Design review of a minibinder against a Winogradskyella DUF4296 protein

The target was a DUF4296 domain-containing protein from Winogradskyella.

Target sequence: MRHLFFLILAILSLLSCEPKLKPDKPDNLIAEDKMTDVLYDMFIVSSAKGISRTKFEKIGLNPEQYILKKHNIDSLQFAQSNDYYAHDVEVYKAMIETIKSRLSAEKEKYKAIEKEEQEEKKRQKDSLRKLRQANKTKEKLIDPPSRVKEIGKD

Starting binder sequence: SDFEDFFKDFFKGENGEIAIKLLEELFEELKEDFEKEGGDEESKERLARLYIRKFKELFEDFFN

The two are predicted to dock like this:
């Protein structure tokens, strides 16, 4: 009788779970590689909103809804997936490292585009200068050095 | 489209460099927390709570 009572108490202690150490896998878990893409976009948007809020307001973009539609997910699905992945430290760490690598690659990509755009602007500016110099030379040939210099020596 | 054009302009500007630097600092902070993990379940749970808290601060509209 006493042993059964202690057994029931022990079972009740086990059933009195602490806050879950690891959340259940959601039925519609976002796949790991897609989750990484979602998180990447969210980190970029979050940092951009803090610095360029006026640009977001100007184009009327709702970045959260944009990200959800882009990846064909909803906010509950994301929240449950993020909670699940955050409790798997090694997987989440790998996602962060992938995001960091993509950020570095995107930064280099757009720096190269900017450099190419600046070089093109420089070429256009130089072409315009050469065109103005060519027109200036053409005007001198059509209107040769003035005989007025010779006439005005008196 | 509109969002792609925004990202293109964002990454090319000085504001983009500032934002990228802030994200790199955040990622280094998270990396340091990972390296301090003891490998036990208590340490892993603490890290998970930290990440969830940081994400709630960054993405408030997604958790409402």
């Amino acid at each position: 009788m006493r042993h059964l009572f202690f057994l029931i108490l022990a079972i009740l202690s086990l059933l009195s779970c602490e806050p879950k150490l690891k959340p259940d896998k959601p039925d519609n878990l976002i796949a790991e590689d897609k989750m990484t893409d979602v998180l990447y976009d969210m980190f970029i948007v979050s940092s951009a909103k803090g610095i360029s809020r006026t640009k977001f307001e100007k184009i009327g973009l709702n970045p959260e809804q944009y990200i959800l539609k882009k990846h064909n997910i909803d906010s509950l699905q994301f929240a449950q997936s993020n909670d699940y992945y955050a409790h798997d430290v090694e997987v989440y760490k790998a996602m962060i490292e992938t995001i960091k690598s993509r950020l570095s690659a995107e930064k280099e990509k757009y720096k190269a585009i900017e450099k190419e755009e600046q070089e093109e602007k420089k070429r256009q500016k130089d072409s315009l200068r050469k065109l103005r110099q060519a027109n200036k030379t053409k005007e001198k040939l059509i209107d040769p050095p003035s005989r007025v210099k010779e006439i005005g020596k008196d | 489209s509109d969002f792609e054009d925004f990202f293109k302009d964002f990454f090319k500007g000085e504001n983009g460099e500032i934002a990228i630097k802030l994200l790199e600092e955040l990622f280094e902070e998270l990396k340091e927390d990972f390296e301090k993990e003891g490998g036990d379940e208590e340490s892993k749970e603490r890290l998970a709570r930290l990440y969830i808290r940081k994400f709630k601060e960054l993405f408030e509209d997604f958790f409402n």

All structures and binding outcomes here were computed predictions, not laboratory measurements.

Mutant 1. Phe10Leu replaced a ring in the binder's first helix that rested against target Ala48. Against the target, the mutant was predicted to perform worse than the parent sequence (the best design so far, here the starting one) and was dropped. It could not be placed reliably, so its contacts were unknown, but leucine may have covered this surface less fully.

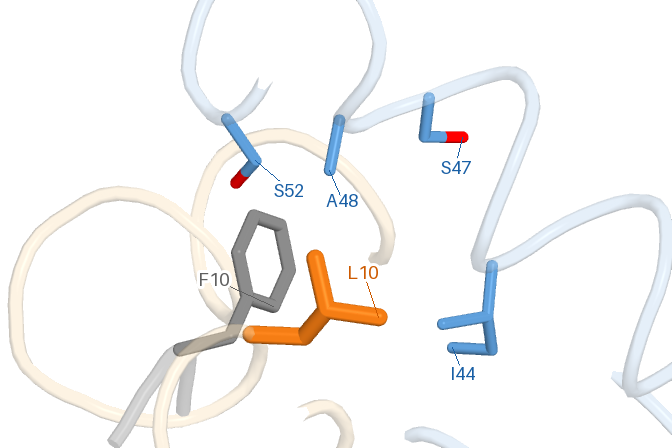
Phe10Leu near target Ile44, Ser47 and Ala48, with the old side chain gray, the new one orange and target residues blue. Here and below, any dashes link polar atoms that lie close in one sampled model; the description keeps to bonds found in a majority of the models.

Mutant 2. Phe27Ile changed a residue in binder helix 2 that touched target Ile96 and Lys100. I called it a predicted winner for binding, and it became the parent sequence. Ile27 kept only the Lys100 contact, binder Leu23 shifted from target Leu103 to Lys100, and binder Phe6 and Phe7 gained target Ile44 and Tyr66, respectively. The smaller side chain may have let the helices settle differently.

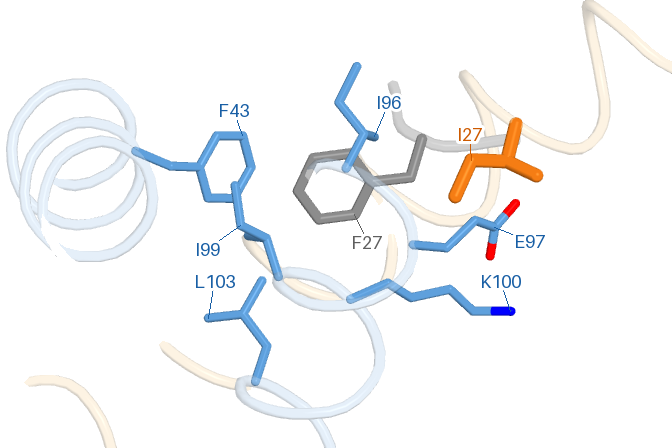
Phe27Ile near target Ile96, Glu97, Lys100 and Leu103.

Mutant 3. Phe55Ala+Phe59Ser altered binder helix 3, where Phe55 met target Ile96 and Phe59 met target Leu39 and Phe43. The predicted effect on binding was detrimental, and neither substitution was kept. No dependable bound structure emerged. Removing both rings probably left a hydrophobic surface uncovered, though their separate costs were unknown.

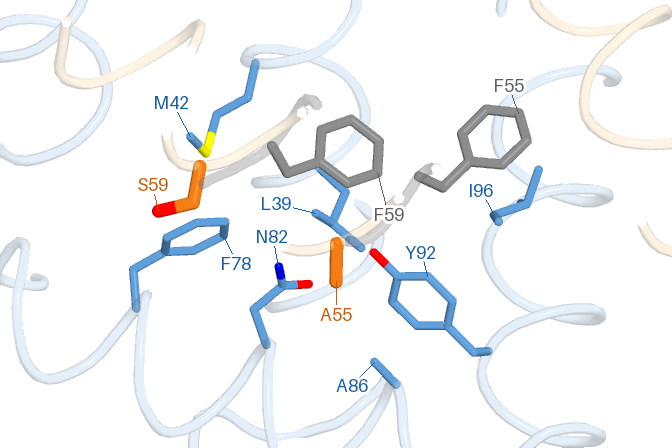
Phe55Ala+Phe59Ser near target Leu39, Met42, Tyr92 and Ile96.

Mutant 4. Glu4Lys+Ile52Glu changed binder Glu4, which had no stable target contact in helix 1, and Ile52, which lay against target Ala86 and Tyr92 from helix 3. The prediction marked it as probably a worse binder, and it was set aside. Its placement was uncertain. Burying a carboxylate in place of isoleucine was a plausible penalty, but the charge reversal could also have contributed.

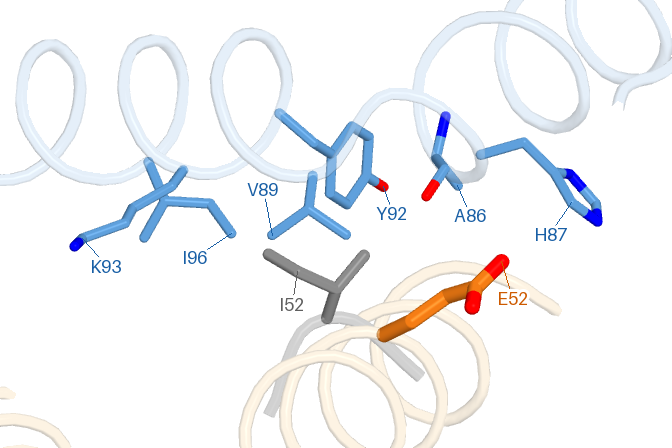
Ile52Glu, laid onto the parent's pose, near target Ala86, Val89 and Tyr92.

Mutant 5. Leu23Val+Phe63Asp involved binder Leu23 in helix 2, touching target Phe43, Ile99 and Lys100, and Phe63 in the binder's tail, touching target Met42, Glu64, Leu68, Ser75 and Phe78. The mutant was predicted to associate less readily than the parent sequence, which stood. Its bound position was unresolved. Aspartate likely suited the largely nonpolar pocket beside Glu64 poorly, and valine may have lacked reach.

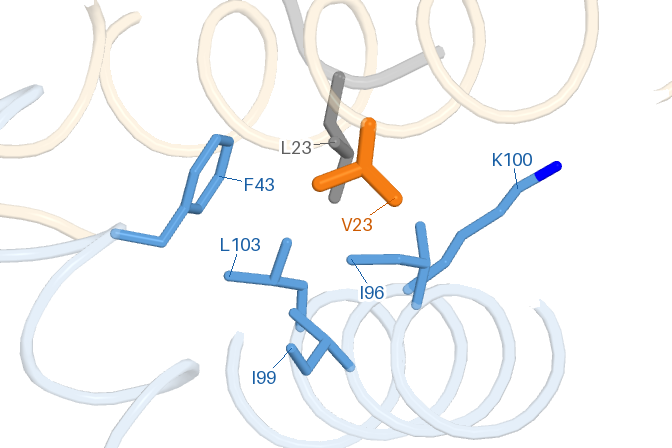
Leu23Val near target Phe43, Ile99 and Lys100.

Mutant 6. Ala19Thr+Glu45Ser changed residues in binder helices 2 and 3: Ala19 grazed target Phe43 and Ser47, and Glu45 grazed target Val89. Against the target, the pair performed worse than the parent sequence in the prediction and was dropped. No trustworthy contacts could be assigned. Branched threonine might have crowded the interface, or either substitution might have weakened its helix.

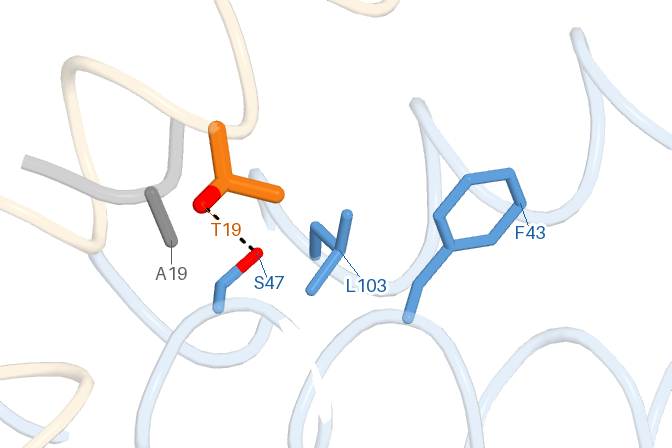
Ala19Thr near target Phe43, Ser47 and Leu103.

Mutant 7. Phe11Asp replaced a ring in binder helix 1 that sat among target Ile44, Leu103, Glu106, Lys107 and Tyr110. I called it a loser for predicted binding, by a wide margin, and the parent sequence stayed. The mutant found no convincing position. A short, charged side chain presumably could neither fill this pocket nor shed its water cheaply.

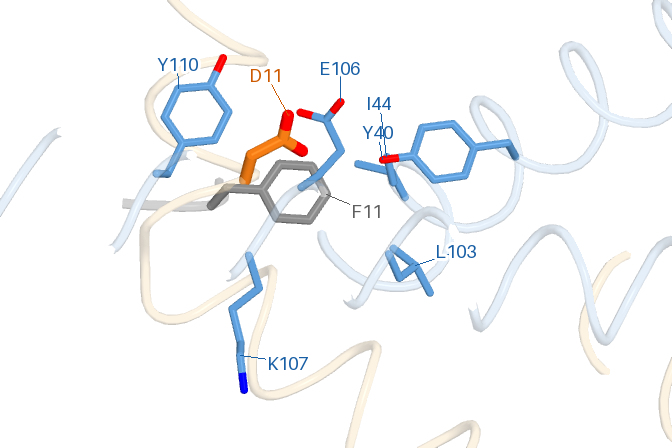
Phe11Asp, laid onto the parent's pose, near target Ile44, Leu103, Lys107 and Tyr110.

Mutant 8. Ile27Phe+Tyr51Phe reverted binder Ile27, which touched target Lys100, and changed Tyr51 in helix 3, which brushed target Ile96. The predicted effect on binding was strongly favorable, and this became the parent sequence. Phe27 spread across target Lys93, Ile96, Glu97 and Lys100, and Phe51 settled against Ile96. Binder Ala19 and Ile52 gained packing with target Phe43 and Val89, respectively. Only Tyr51Phe now separated the design from the start, so it accounted for the gain over that sequence, perhaps because a ring without a hydroxyl was easier to bury.

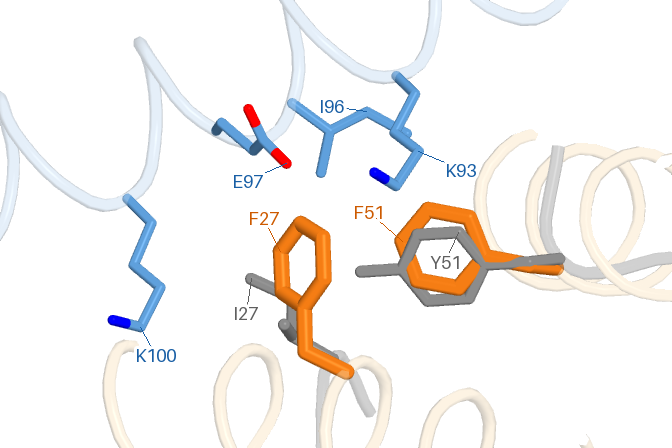
Ile27Phe+Tyr51Phe near target Lys93, Ile96, Glu97 and Lys100.

Mutant 9. Phe3Lys changed a residue early in binder helix 1 that contacted target Leu61, Asn62, Pro63 and Tyr66. As modelled, it was probably a worse binder, and it was not kept. Lysine retained only Leu61 and Tyr66, and binder Phe6 lost target Ile44. A flexible chain apparently replaced only part of the ring's broad surface.

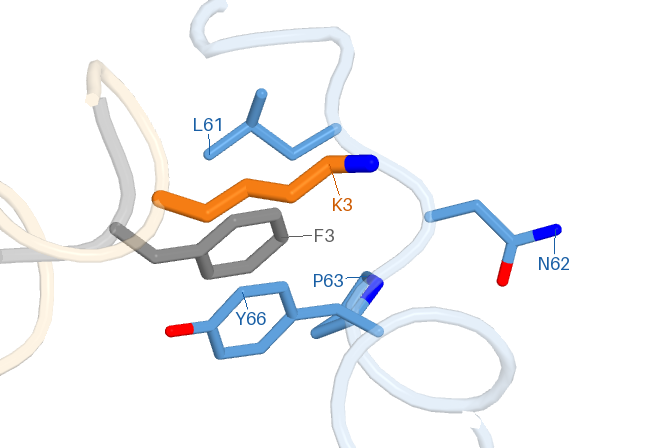
Phe3Lys near target Leu61, Asn62, Pro63 and Tyr66.

Mutant 10. Ser43Ala altered a residue in binder helix 3 with no lasting target contact. The mutant was predicted to associate far less readily than the parent sequence and was discarded. Alanine likewise made no consistent contact, yet binder Phe6 lost target Ile44 and Val45, and binder Ala19 lost target Phe43. Local contacts did not explain this; an effect on the binder's own fold was possible.

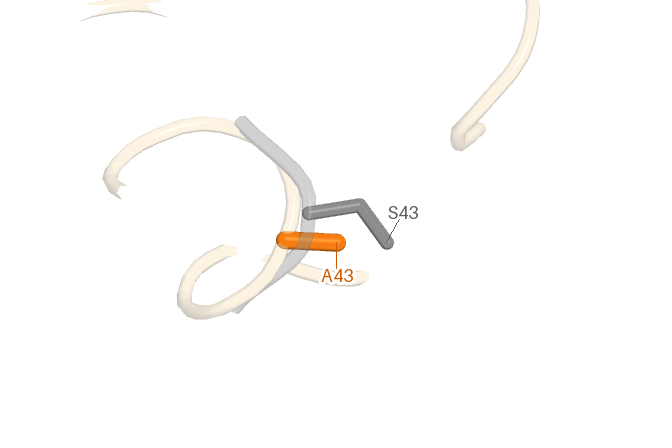
Ser43Ala, with no target residue close enough to draw.

Mutant 11. Glu4Lys+Gly39Asp changed a helix 1 residue and a loop residue of the binder, neither in steady contact with the target. The pair was predicted to perform far worse than the parent sequence and was dropped. Lys4 only skimmed target Tyr66, Asp39 engaged nothing consistently, and binder Phe6 lost target Ile44, Val45 and Leu61. Altered charge or a less flexible loop might have shifted helix 1, but neither substitution was isolated.

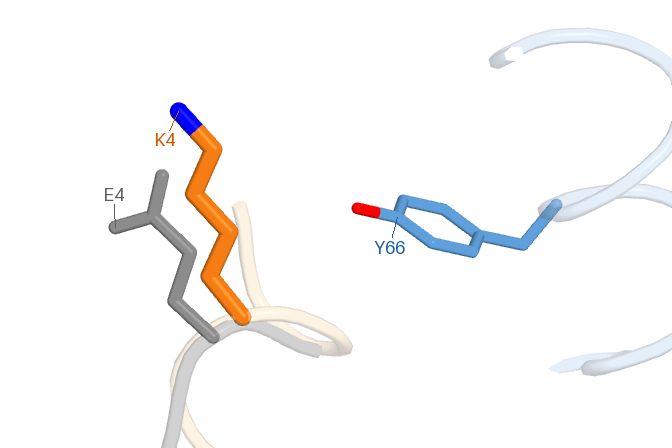
Glu4Lys near target Tyr66.

Mutant 12. Phe27Tyr+Phe62Tyr added hydroxyls to binder Phe27, which covered target Lys93, Ile96, Glu97 and Lys100, and to tail residue Phe62, which met target Met42, Val45, Glu64 and Ile67. I called the pair a heavy loser for predicted binding, and the parent sequence stood. Tyr27 held none of those contacts. Tyr62 lost Ile67 but hydrogen-bonded to the backbone of target Met42 and Ser46. The new bonds apparently did not repay the lost packing, though the blame could not be divided.

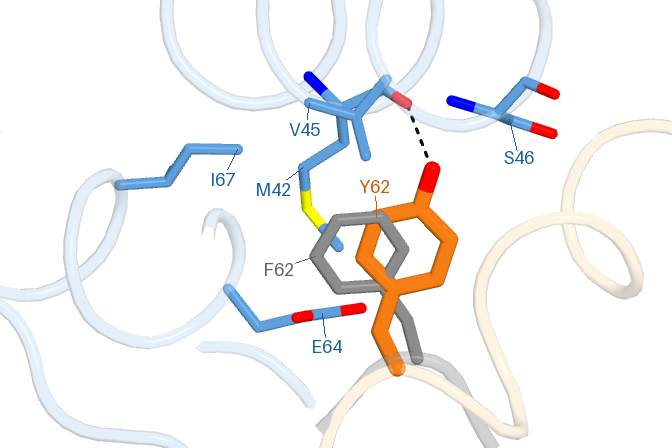
Phe62Tyr near target Met42, Val45, Ser46, Glu64 and Ile67.

Mutant 13. Ala19Lys replaced a methyl group in binder helix 2 that sat against target Phe43. The computed effect on binding was severely detrimental, and alanine was retained. No reliable complex was obtained. Together with the threonine-containing mutant, this suggested little room for a larger or more polar side chain.

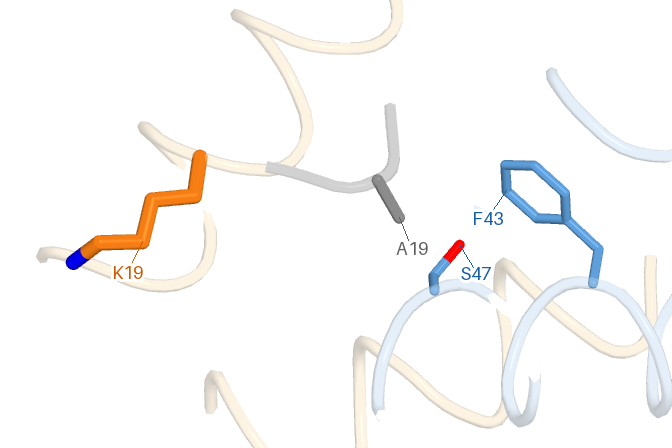
Ala19Lys, laid onto the parent's pose, near target Phe43 and Ser47.

Mutant 14. Phe6Glu changed a ring in binder helix 1 surrounded by target Ile44, Val45, Ala48, Phe56, Ile59 and Leu61. The prediction made it probably a worse binder, and it was set aside. The binder adopted a different pose, with Glu6 forming a salt bridge to target Lys49. That ion pair seemed a poor exchange for a filled hydrophobic pocket.

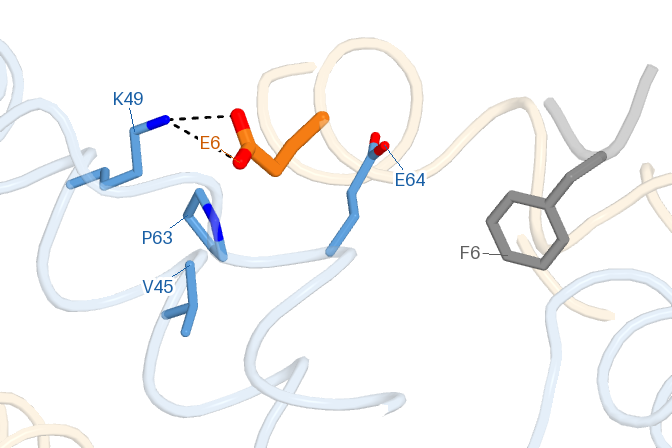
Phe6Glu near target Val45, Lys49, Pro63 and Glu64, with the parent laid onto the new pose.

Mutant 15. Phe10Leu+Phe62Ala changed binder Phe10, then touching target Ile44, Ser47 and Ala48, and binder Phe62, touching target Met42, Val45, Glu64 and Ile67. The mutant was predicted to associate far less readily than the parent sequence and was discarded. Leu10 only grazed target Ile44 and Ile51. Ala62 lost Glu64 and Ile67 while making backbone hydrogen bonds to target Ser46 and Lys49. Both smaller side chains probably underfilled their sites, consistent with the earlier result for Phe10Leu alone.

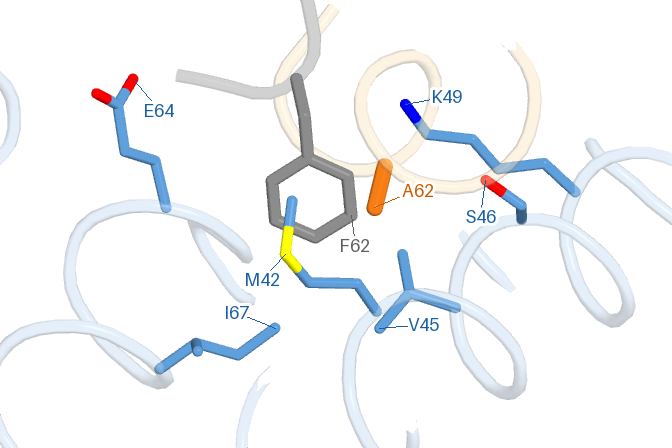
Phe62Ala near target Met42, Val45, Ser46, Lys49, Glu64 and Ile67.

Mutant 16. Ala48Glu+Phe55Trp altered binder helix 3, where Ala48 lightly touched target Val89 and Phe55 met target Phe43, Tyr92 and Ile96. Against the target, the pair was predicted to perform better than the parent sequence and replaced it. Glu48 lay against target Val89 and formed a salt bridge with Lys93. Trp55 kept the old ring's contacts, reached target Ile99 and hydrogen-bonded to Tyr92. Either or both may have helped by adding a polar interaction while extending the packing.

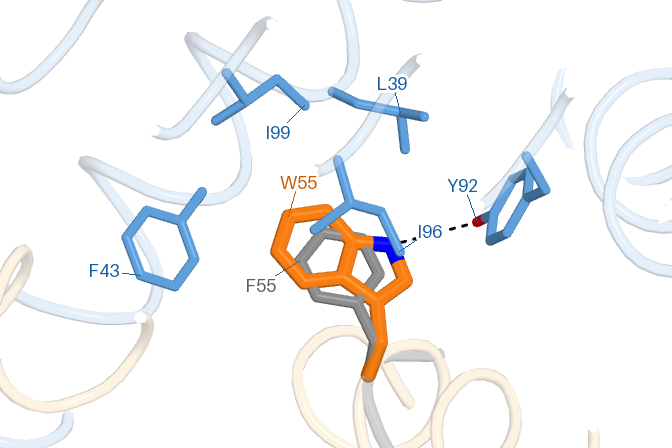
Phe55Trp near target Phe43, Tyr92, Ile96 and Ile99.

Mutant 17. Phe62Ala, on its own, replaced the binder tail ring that contacted target Met42, Val45, Glu64 and Ile67. I called it a loser for predicted binding by a large margin, and it was not kept. Alanine held only Met42 and Val45, binder Phe51 lost target Ile96, and binder Trp55 lost its hydrogen bond to target Tyr92. The ring probably both filled its own site and helped to seat helix 3.

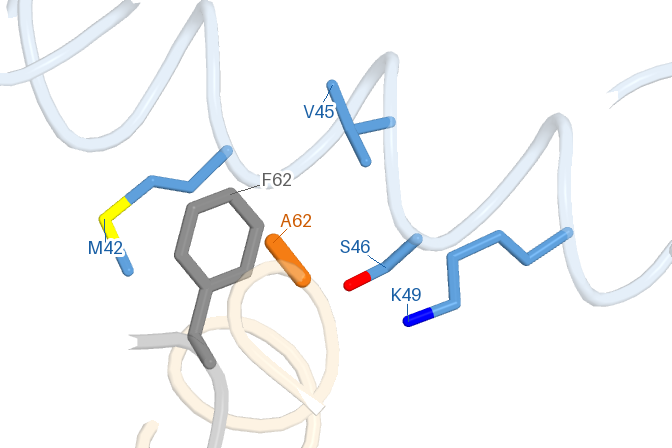
Phe62Ala near target Met42, Val45, Ser46 and Lys49, with the parent laid onto the new pose.

The best design was mutant 16, which carried Ala48Glu+Tyr51Phe+Phe55Trp relative to the start. It was predicted to bind far better than the starting sequence, with a confidently modelled interface.

Final binder sequence: SDFEDFFKDFFKGENGEIAIKLLEELFEELKEDFEKEGGDEESKERLERLFIRKWKELFEDFFN

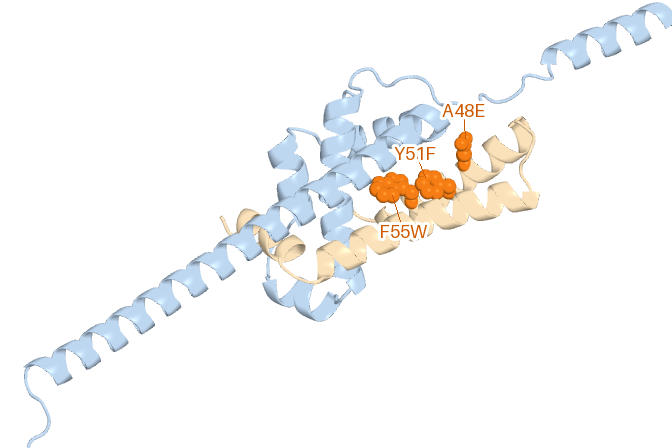
The final complex, with the target pale blue, the binder pale orange and the side chains that differ from the start as orange spheres.

The predictions favored a broad, aromatic binding face. In binder helix 1, that meant phenylalanine at positions 3, 6, 10 and 11, covering the target around Ile44, Ala48, Leu61 and Tyr110. In the tail, Phe62 against target Met42 and Ile67 mattered greatly; binder Leu23, Ile52, Phe59 and Phe63 also appeared useful, though they were changed only in pairs. Binder position 19 suited alanine, and position 27 accepted phenylalanine or isoleucine. In helix 3, the predictions favored Phe51 beside target Ile96, along with Glu48 and Trp55 together, facing target Lys93 and Tyr92.

They disfavored shrinking the helix 1 and tail rings or putting charges into nonpolar sites. New hydrogen bonds and salt bridges accompanied a predicted gain only where the substituted residues also kept their packing. Positions outside the interface were not automatically safe to change, and the predictions favored leaving binder Ser43 and the Glu4 and Gly39 pair as they were.